Designing a minibinder against the thiamine biosynthesis protein ThiS

How can a small protein cover a nonpolar surface while satisfying the polar groups around it? This site on ThiS is built from strands bearing short alanine and valine side chains, bordered by loops, backbone hydrogen-bonding groups and charges of both signs. The binder has 87 residues. Every statement about binding comes from a computed assessment of a predicted structure, and nothing here is measured.

Target sequence: MSTIEINFNSQPTSVPAGTTLLEIIAGHIGKELTEAGQAVDGSKLGLAAAVNGAVVPRSGWAARELGEGHSVELVTAAQGG

Starting binder sequence: SEPLFYLKILADKPAAELRRIILHILAKIQDGGEDGFEPIKIRPAPGGRVTIEARMSQKVKELFKKGLKEAGFKIFEIIIKEVAPPQ

The predicted pose of the binder on its target:
């Protein structure tokens, strides 16, 4: 069981090695996502994500593996201002 | 095939969380069914400003520029160039 440490919204977080951005986001919001980064239930996510200062489009989430020390920032549009 | 547009924007916004505001704009664009952009780089720039470097479709570019305007960004410089194919 190898793990890596990432920074998720500025909090140190341990995840399995090989974890993708898609998996982190799905786990965080508690929803299943397609490989295109869309909710399986068809709902709007209201989310965007960046890795190491680069904003990754939803279609790129499944292919984006995280690495040791990577910074992940997740922001919601529906946070109520 | 649809061309991408290279954008380089120098922006000044008083809020300390410029990346978070840009992420909010892009979340709305993607909820609207558009994700025609390559990873967008947001870097610090002199004088407390930021540089935004992006390659995006024409529709994403239009929505992104509108979103920046609505969010109150003070934009000092916009460089917008179509990514031309090789001859």
């Amino acid at each position: 069981m190898s793990t890596i440490e990432i920074n998720f919204n500025s909090q140190p977080t341990s995840v399995p090695a090989g974890t993708t951005l898609l998996e982190i986001i799905a786990g965080h919001i508690g929803k299943e996502l397609t490989e295109a980064g869309q909710a399986v239930d068809g709902s709007k996510l209201g989310l965007a994500a960046a890795v190491n200062g680069a904003v990754v489009p939803r279609s790129g989430w499944a292919a984006r593996e995280l690495g040791e020390g990577h910074s992940v920032e997740l922001v919601t549009a529906a946070q109520g201002g | 095939s649809e061309p991408l547009f290279y954008l380089k924007i120098l922006a000044d916004k008083p809020a300390a969380e410029l990346r978070r505001i840009i992420l909010h704009i892009l979340a709305k664009i993607q909820d609207g069914g558009e994700d025609g952009f390559e990873p967008i780089k947001i870097r610090p720039a002199p004088g407390g400003r930021v540089t935004i470097e992006a390659r995006m479709s024409q529709k994403v570019k239009e929505l992104f520029k509108k979103g920046l305007k609505e969010a109150g960004f003070k934009i000092f410089e916009i460089i917008i160039k179509e990514v031309a194919p090789p001859q």

The binder's first helix lies across the target's strands, and the loop after it runs past target Val55, Pro57 and Ser59. Each design is made from, and compared with, the best so far, called the template. Substitutions are always in the binder, and the starting sequence is the first template.

1. Problem: What do L26F in the first helix and F37V in the loop do together? Solution: Predicted affinity is much lower. In the template, binder Leu26 rests against target Val55 and binder Phe37 against target Pro57. The variant cannot be placed reliably, so crowding at one position and lost coverage at the other remain only possibilities.

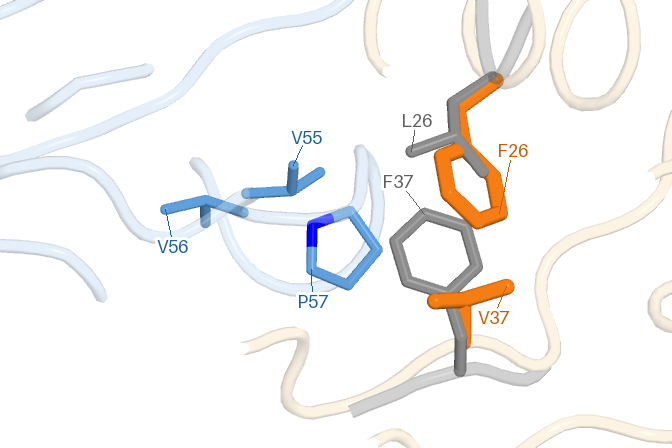
L26F and F37V near target Val55 and Pro57, with old side chains gray, new ones orange and target residues blue. Throughout, dashed lines are the polar contacts of just the one model drawn; a bond that most other predictions lack is treated as absent in the text.

2. Problem: How does the helix respond to A27W and D31V? Solution: The predicted effect is strongly negative. Binder Ala27 originally sits against target Leu47, Ala48 and Ala77, while binder Asp31 forms a salt bridge with target Arg58. No dependable binding geometry emerges. An oversized indole, the missing charge or both could be responsible.

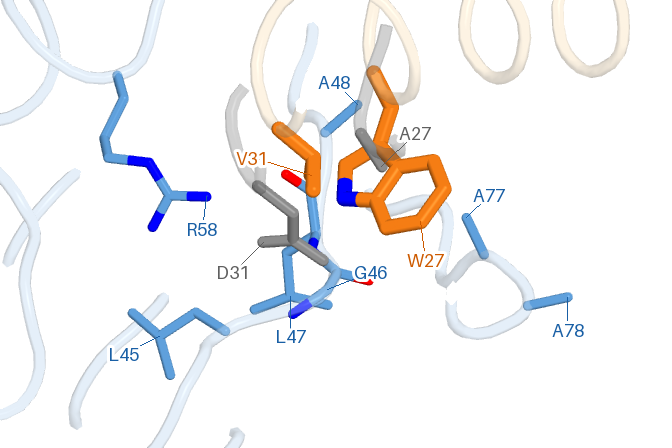
A27W and D31V near target Leu47, Ala48, Arg58 and Ala77.

3. Problem: What follows from L23V in the same helix? Solution: Predicted affinity is lower. Binder Leu23 spans target Ala48, Ala49, Ala50, Val55, Glu73 and Val75, whereas valine reaches only Ala48 and Val75. The target's alanines project so little that the binder probably has to supply the reach.

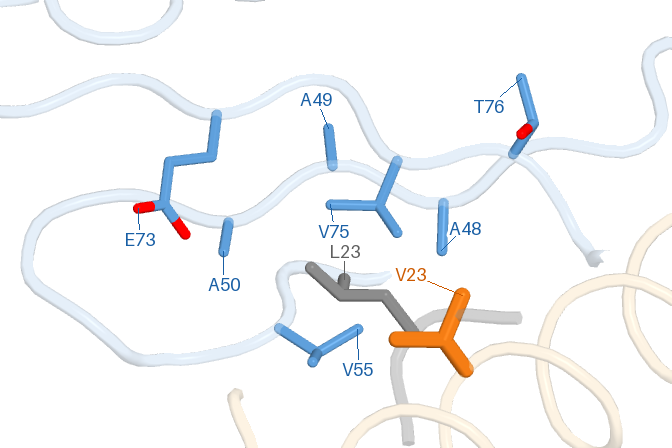
L23V beside target Ala48, Ala50, Val55 and Val75.

4. Problem: How does D35Y in the loop fare? Solution: It is computed to be unfavorable. Binder Asp35 hydrogen-bonds to both the backbone and side chain of target Ser59. Tyrosine instead leans on target Gln38 and Arg58, packing that apparently does not repay the lost bonds.

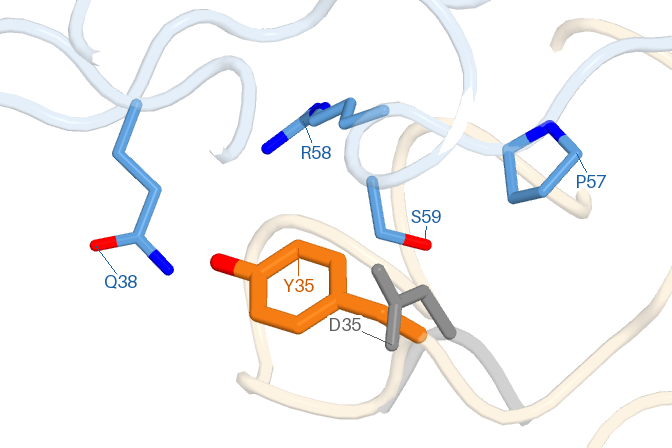
D35Y with target Gln38, Arg58 and Ser59.

5. Problem: What happens when F37K joins K41N in the second strand? Solution: Predicted affinity is far lower. Binder Phe37 covers target Pro57 in the template, while binder Lys41 only grazes target Gly53. Exchanging a ring for a charge is the likelier cause, but the paired design gives no trustworthy complex to confirm this.

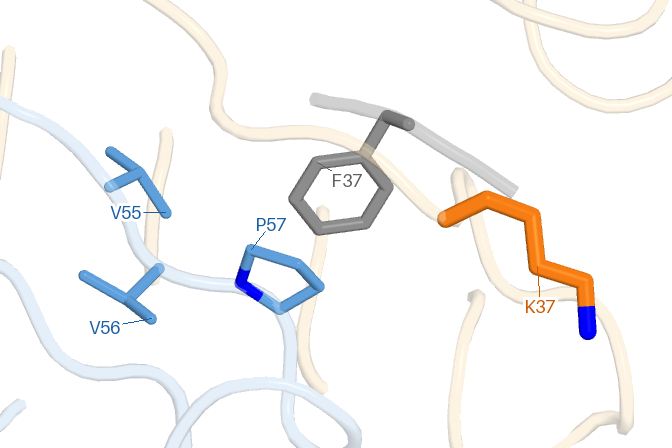
F37K, laid onto the template's pose, near target Val55 and Pro57.

6. Problem: What does the charge reversal D31K do? Solution: Its predicted effect is large and negative. Binder Asp31 pairs with target Arg58, touches target Lys44 and hydrogen-bonds to the backbone of target Leu45 and Gly46. Lysine merely rests against the last two, and its positive charge probably repels the arginine. A new hydrogen bond from binder Gln30 to the backbone of target Leu47 does not compensate.

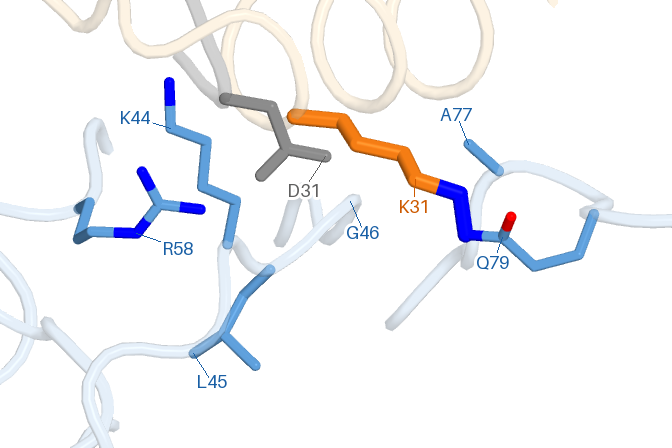
D31K among target Lys44, Leu45, Gly46 and Arg58.

7. Problem: How do E38S in the loop and I42F in the second strand compare with the template? Solution: Predicted affinity is lower. Binder position 38 skims the target with either side chain, while binder Phe42 makes fuller contact with target Val55 than isoleucine does. These contacts do not explain the decline.

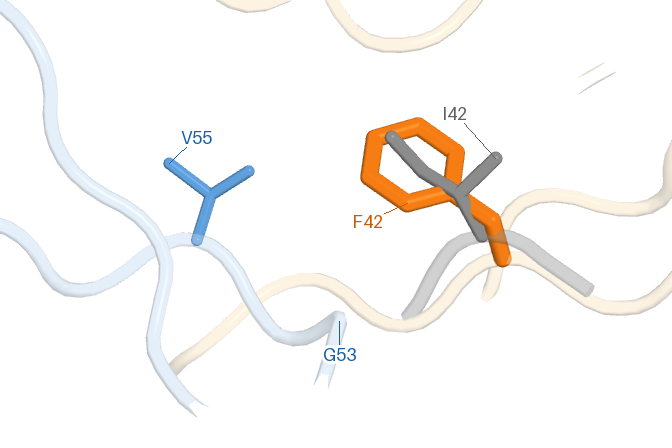
I42F beside target Gly53 and Val55.

8. Problem: What comes of introducing two tryptophans, L23W and F37W? Solution: The pair is computed to be highly unfavorable. Binder Trp23 lacks leucine's contacts with target Ala49 and Glu73, and binder Ala27 loses target Ala48. Binder Trp37 still meets target Pro57. The larger rings may disturb how the binder sits, though neither can be blamed alone.

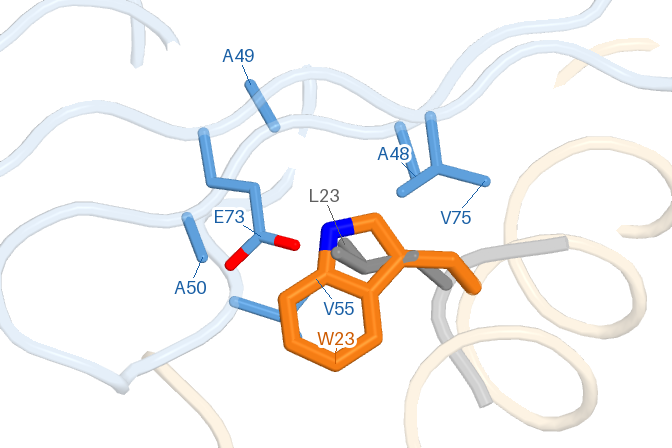
L23W with target Ala48, Ala49, Val55 and Glu73.

9. Problem: What is the result of A27M with Q30S in the helix? Solution: Predicted affinity is much lower. Compared with alanine, binder Met27 adds target Gly46 and Thr76 but loses target Ala48 and a backbone hydrogen bond to target Arg58. Binder Ser30 touches that arginine without glutamine's hydrogen bond to its backbone. Either substitution could account for the drop.

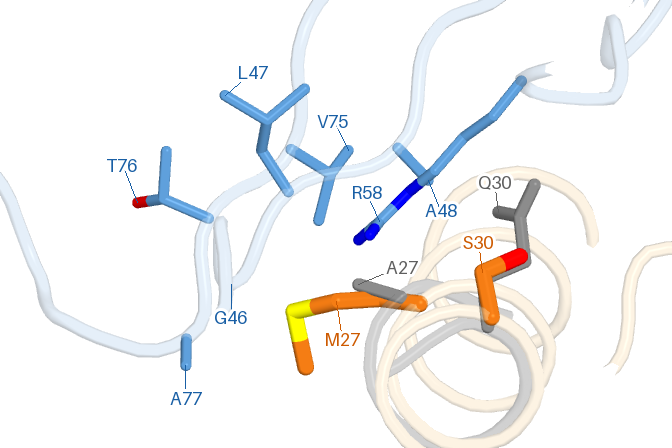
A27M and Q30S near target Gly46, Ala48, Arg58 and Thr76.

10. Problem: How does the loop respond to D35S and F37R? Solution: The predicted effect is strongly negative. The substitutions replace the carboxylate that bonds to target Ser59 and the ring that covers target Pro57. Added positive charge near target Arg58 may also matter, but the modelled arrangement is too uncertain to tell.

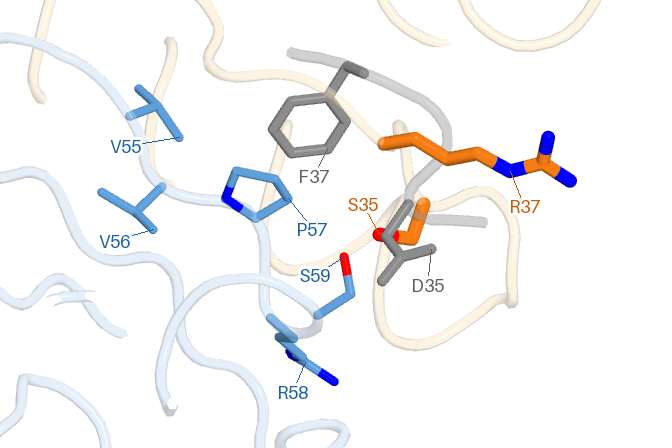
D35S and F37R near target Pro57, Arg58 and Ser59.

11. Problem: What does P39A change in the loop? Solution: It lowers predicted affinity. Binder Pro39 nestles against target Pro57, while alanine only brushes target Val55. Proline probably contributes both a nonpolar surface and a restrained backbone that helps shape the loop.

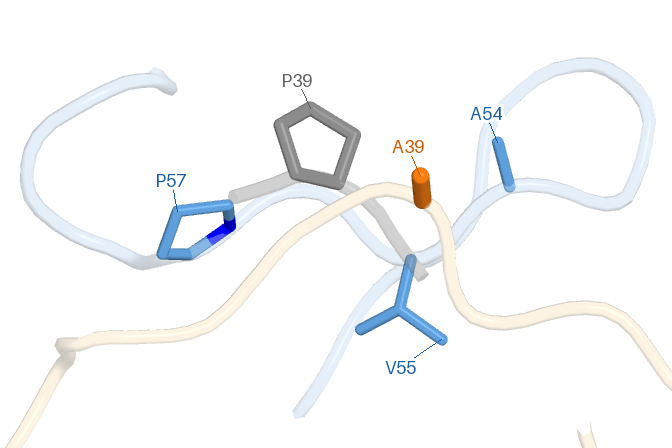
P39A beside target Val55 and Pro57.

12. Problem: How do F37W and I40M fare together? Solution: They are computed to be very unfavorable. Binder Trp37 keeps the contact with target Pro57. Binder Met40 retains the backbone hydrogen bond with target Val55 and adds packing there, and binder Gln30 gains a bond to the backbone of target Leu47. The contacts leave this result unexplained.

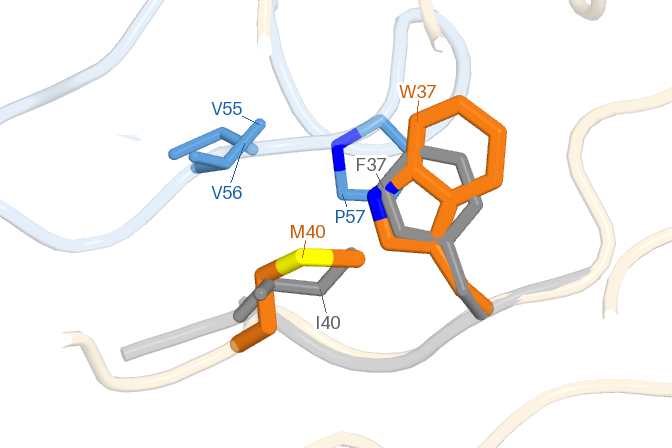
F37W and I40M along target Val55, Val56 and Pro57.

13. Problem: What follows from L26M in the helix? Solution: Predicted affinity is much higher, and this design becomes the template. Both leucine and methionine lie against target Val55, and binder Ala27 loses its contact with target Ala48, so no new partner explains the gain. The flexible, unbranched methionine may simply fit the valine more comfortably.

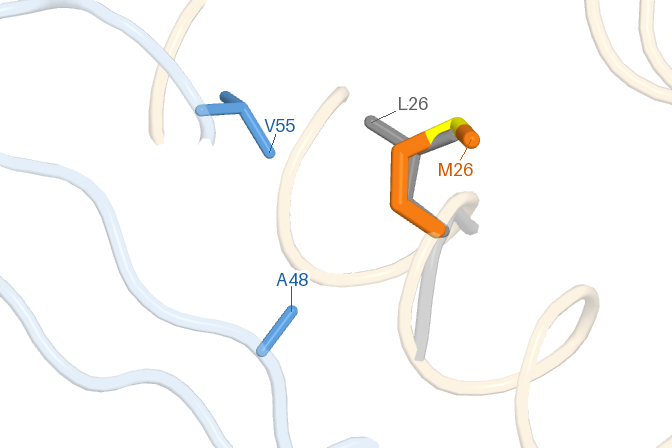
L26M beside target Ala48 and Val55.

14. Problem: With L26M carried forward, what does R19P do? Solution: The predicted effect is large and negative. Binder Arg19 touches target Gly53 and forms a salt bridge with target Glu73, whereas proline makes no lasting contact. Lacking a backbone amide hydrogen, proline may also disturb the first helix.

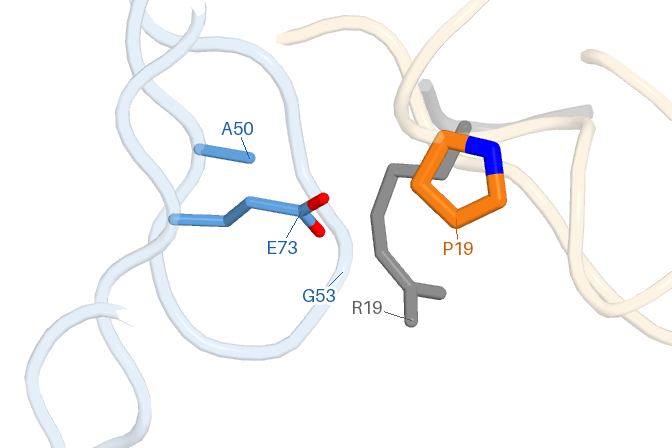
R19P near target Gly53 and Glu73.

15. Problem: What happens with two loop lysines, F37K and I40K? Solution: Predicted affinity is far lower. In the template, binder Phe37 meets target Pro57, and binder Ile40 holds target Val55 through packing and a backbone hydrogen bond. The variant has no reliable placement. Charged groups would probably give up water here for little in return.

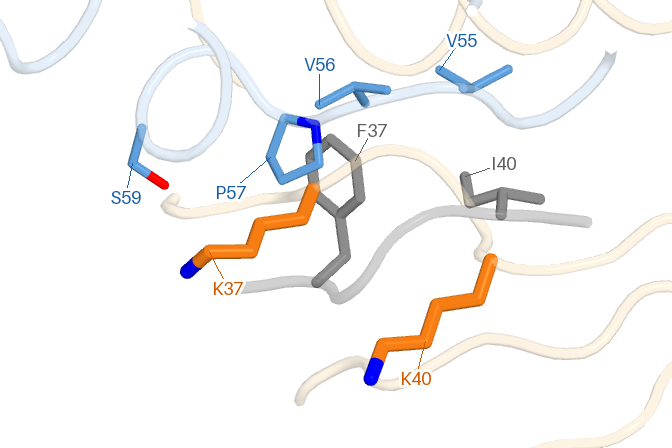
F37K and I40K, laid onto the template's pose, near target Val55 and Pro57.

16. Problem: How does D31T combine with F37I? Solution: The combination is computed to be strongly unfavorable. Threonine cannot reproduce the salt bridge from binder Asp31 to target Arg58, and isoleucine lacks the flat face that binder Phe37 offers target Pro57. With no convincing model of the complex, their separate effects are unknown.

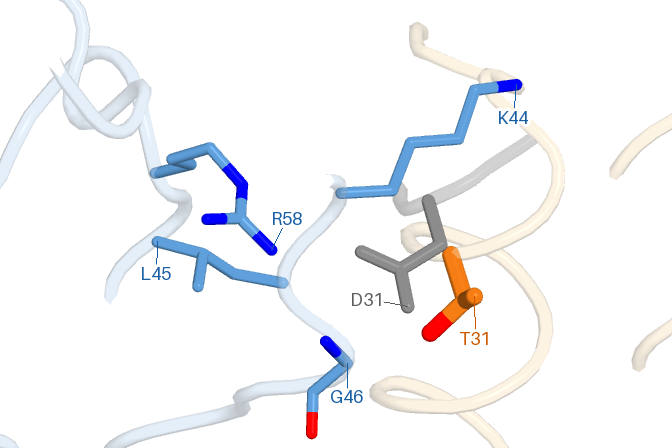
D31T among target Lys44, Leu45, Gly46 and Arg58.

17. Problem: What comes of L4W in the first strand with A27I in the helix? Solution: The predicted effect is positive, and both substitutions join L26M in the template. Binder Ala27 touches target Leu47 and makes a backbone hydrogen bond to target Arg58. Isoleucine gives up that bond but spreads over target Gly46, Leu47, Ala48, Val75, Thr76 and Ala77. Binder His24 shifts from target Ala77 to Val75, and binder Arg19 loses packing against target Glu73 while keeping the salt bridge. Binder position 4 makes no stable target contact either way, so fuller nonpolar coverage by isoleucine is the likely cause, although no design isolates it.

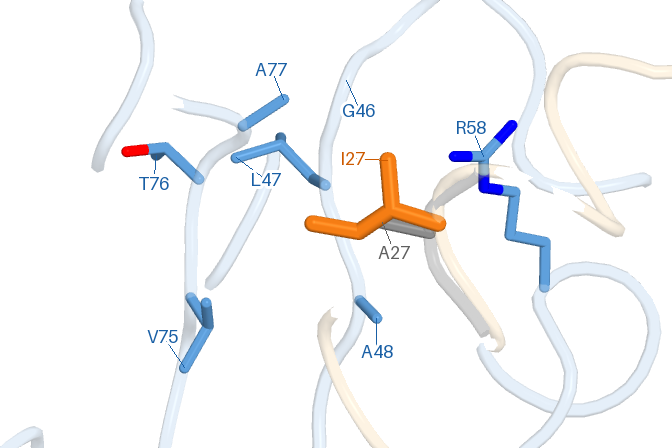
A27I with target Gly46, Leu47, Ala48, Val75, Thr76 and Ala77.

18. Problem: How do Q30S and A84E, the latter near the binder's end, affect this template? Solution: Predicted affinity is essentially unchanged. Serine keeps glutamine's contact with target Arg58 but loses the hydrogen bond, and binder position 84 stays off the interface. Binder Asp35 gains bonds to the backbone of target Arg58 and Ser59, which may compensate. This hints that A27M matters more in design 9, though the templates differ. Neither substitution is kept.

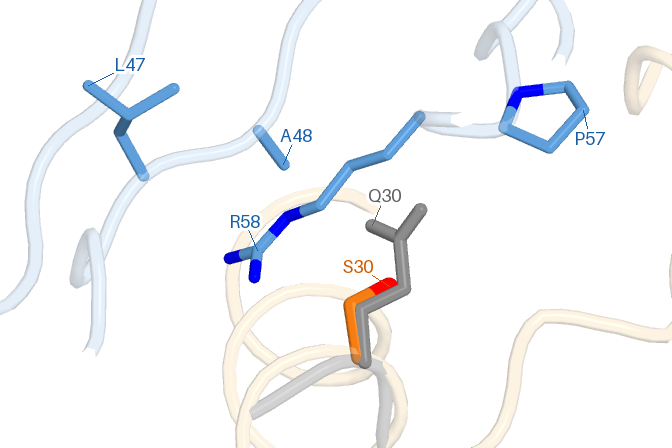
Q30S near target Leu47, Pro57 and Arg58.

19. Problem: What is the result of I22K in the helix with P39D in the loop? Solution: Predicted affinity is much lower. Binder Lys22, like isoleucine, hardly reaches the target, and binder Asp39 loses proline's contact with target Pro57. Binder Phe37 gains target Val55, but binder Leu23 loses target Ala48 and Ala49, and binder Arg19 loses target Gly53. One or both new charges may shift the binder on this nonpolar surface.

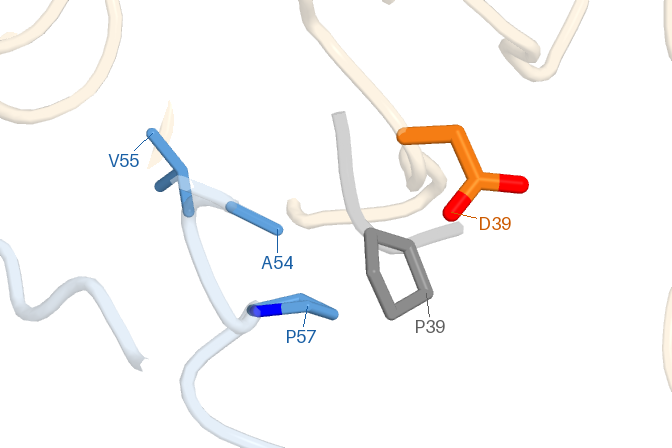
P39D beside target Val55 and Pro57.

The best overall is design 17, which carries L4W, L26M and A27I and has much higher predicted affinity than the starting binder.

Final binder sequence: SEPWFYLKILADKPAAELRRIILHIMIKIQDGGEDGFEPIKIRPAPGGRVTIEARMSQKVKELFKKGLKEAGFKIFEIIIKEVAPPQ

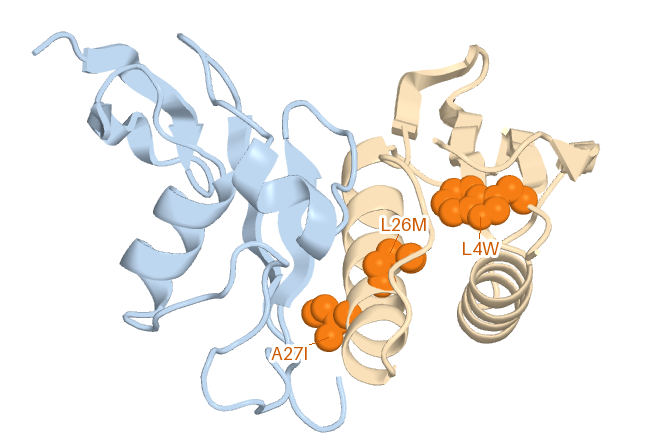
The final complex, with the target pale blue, the binder pale orange and the side chains of L4W, L26M and A27I as orange spheres.

The predictions favor a helix with medium-sized nonpolar side chains at the center of the site. Binder Leu23 reaches the target's alanine strand, binder Met26 fits against target Val55, and binder Ile27 covers the surface between target Leu47 and Ala77. Complementary charges flank them, with binder Arg19 facing target Glu73 and binder Asp31 facing target Arg58. In the loop, the models favor binder Phe37 and Pro39 around target Pro57, and binder Ile40 pairing its backbone with target Val55, although positions 37 and 40 are only ever changed alongside another. Binder Asp35 is preferred to tyrosine, while the hydrogen bond from binder Gln30 appears dispensable in the final template.

The predictions argue against shortening binder Leu23, reversing the charge at position 31, putting proline at 19 or removing it from 39. Paired substitutions also suggest avoiding large aromatic rings at binder positions 23, 26 and 27, and charges where the loop meets target Val55 and Pro57.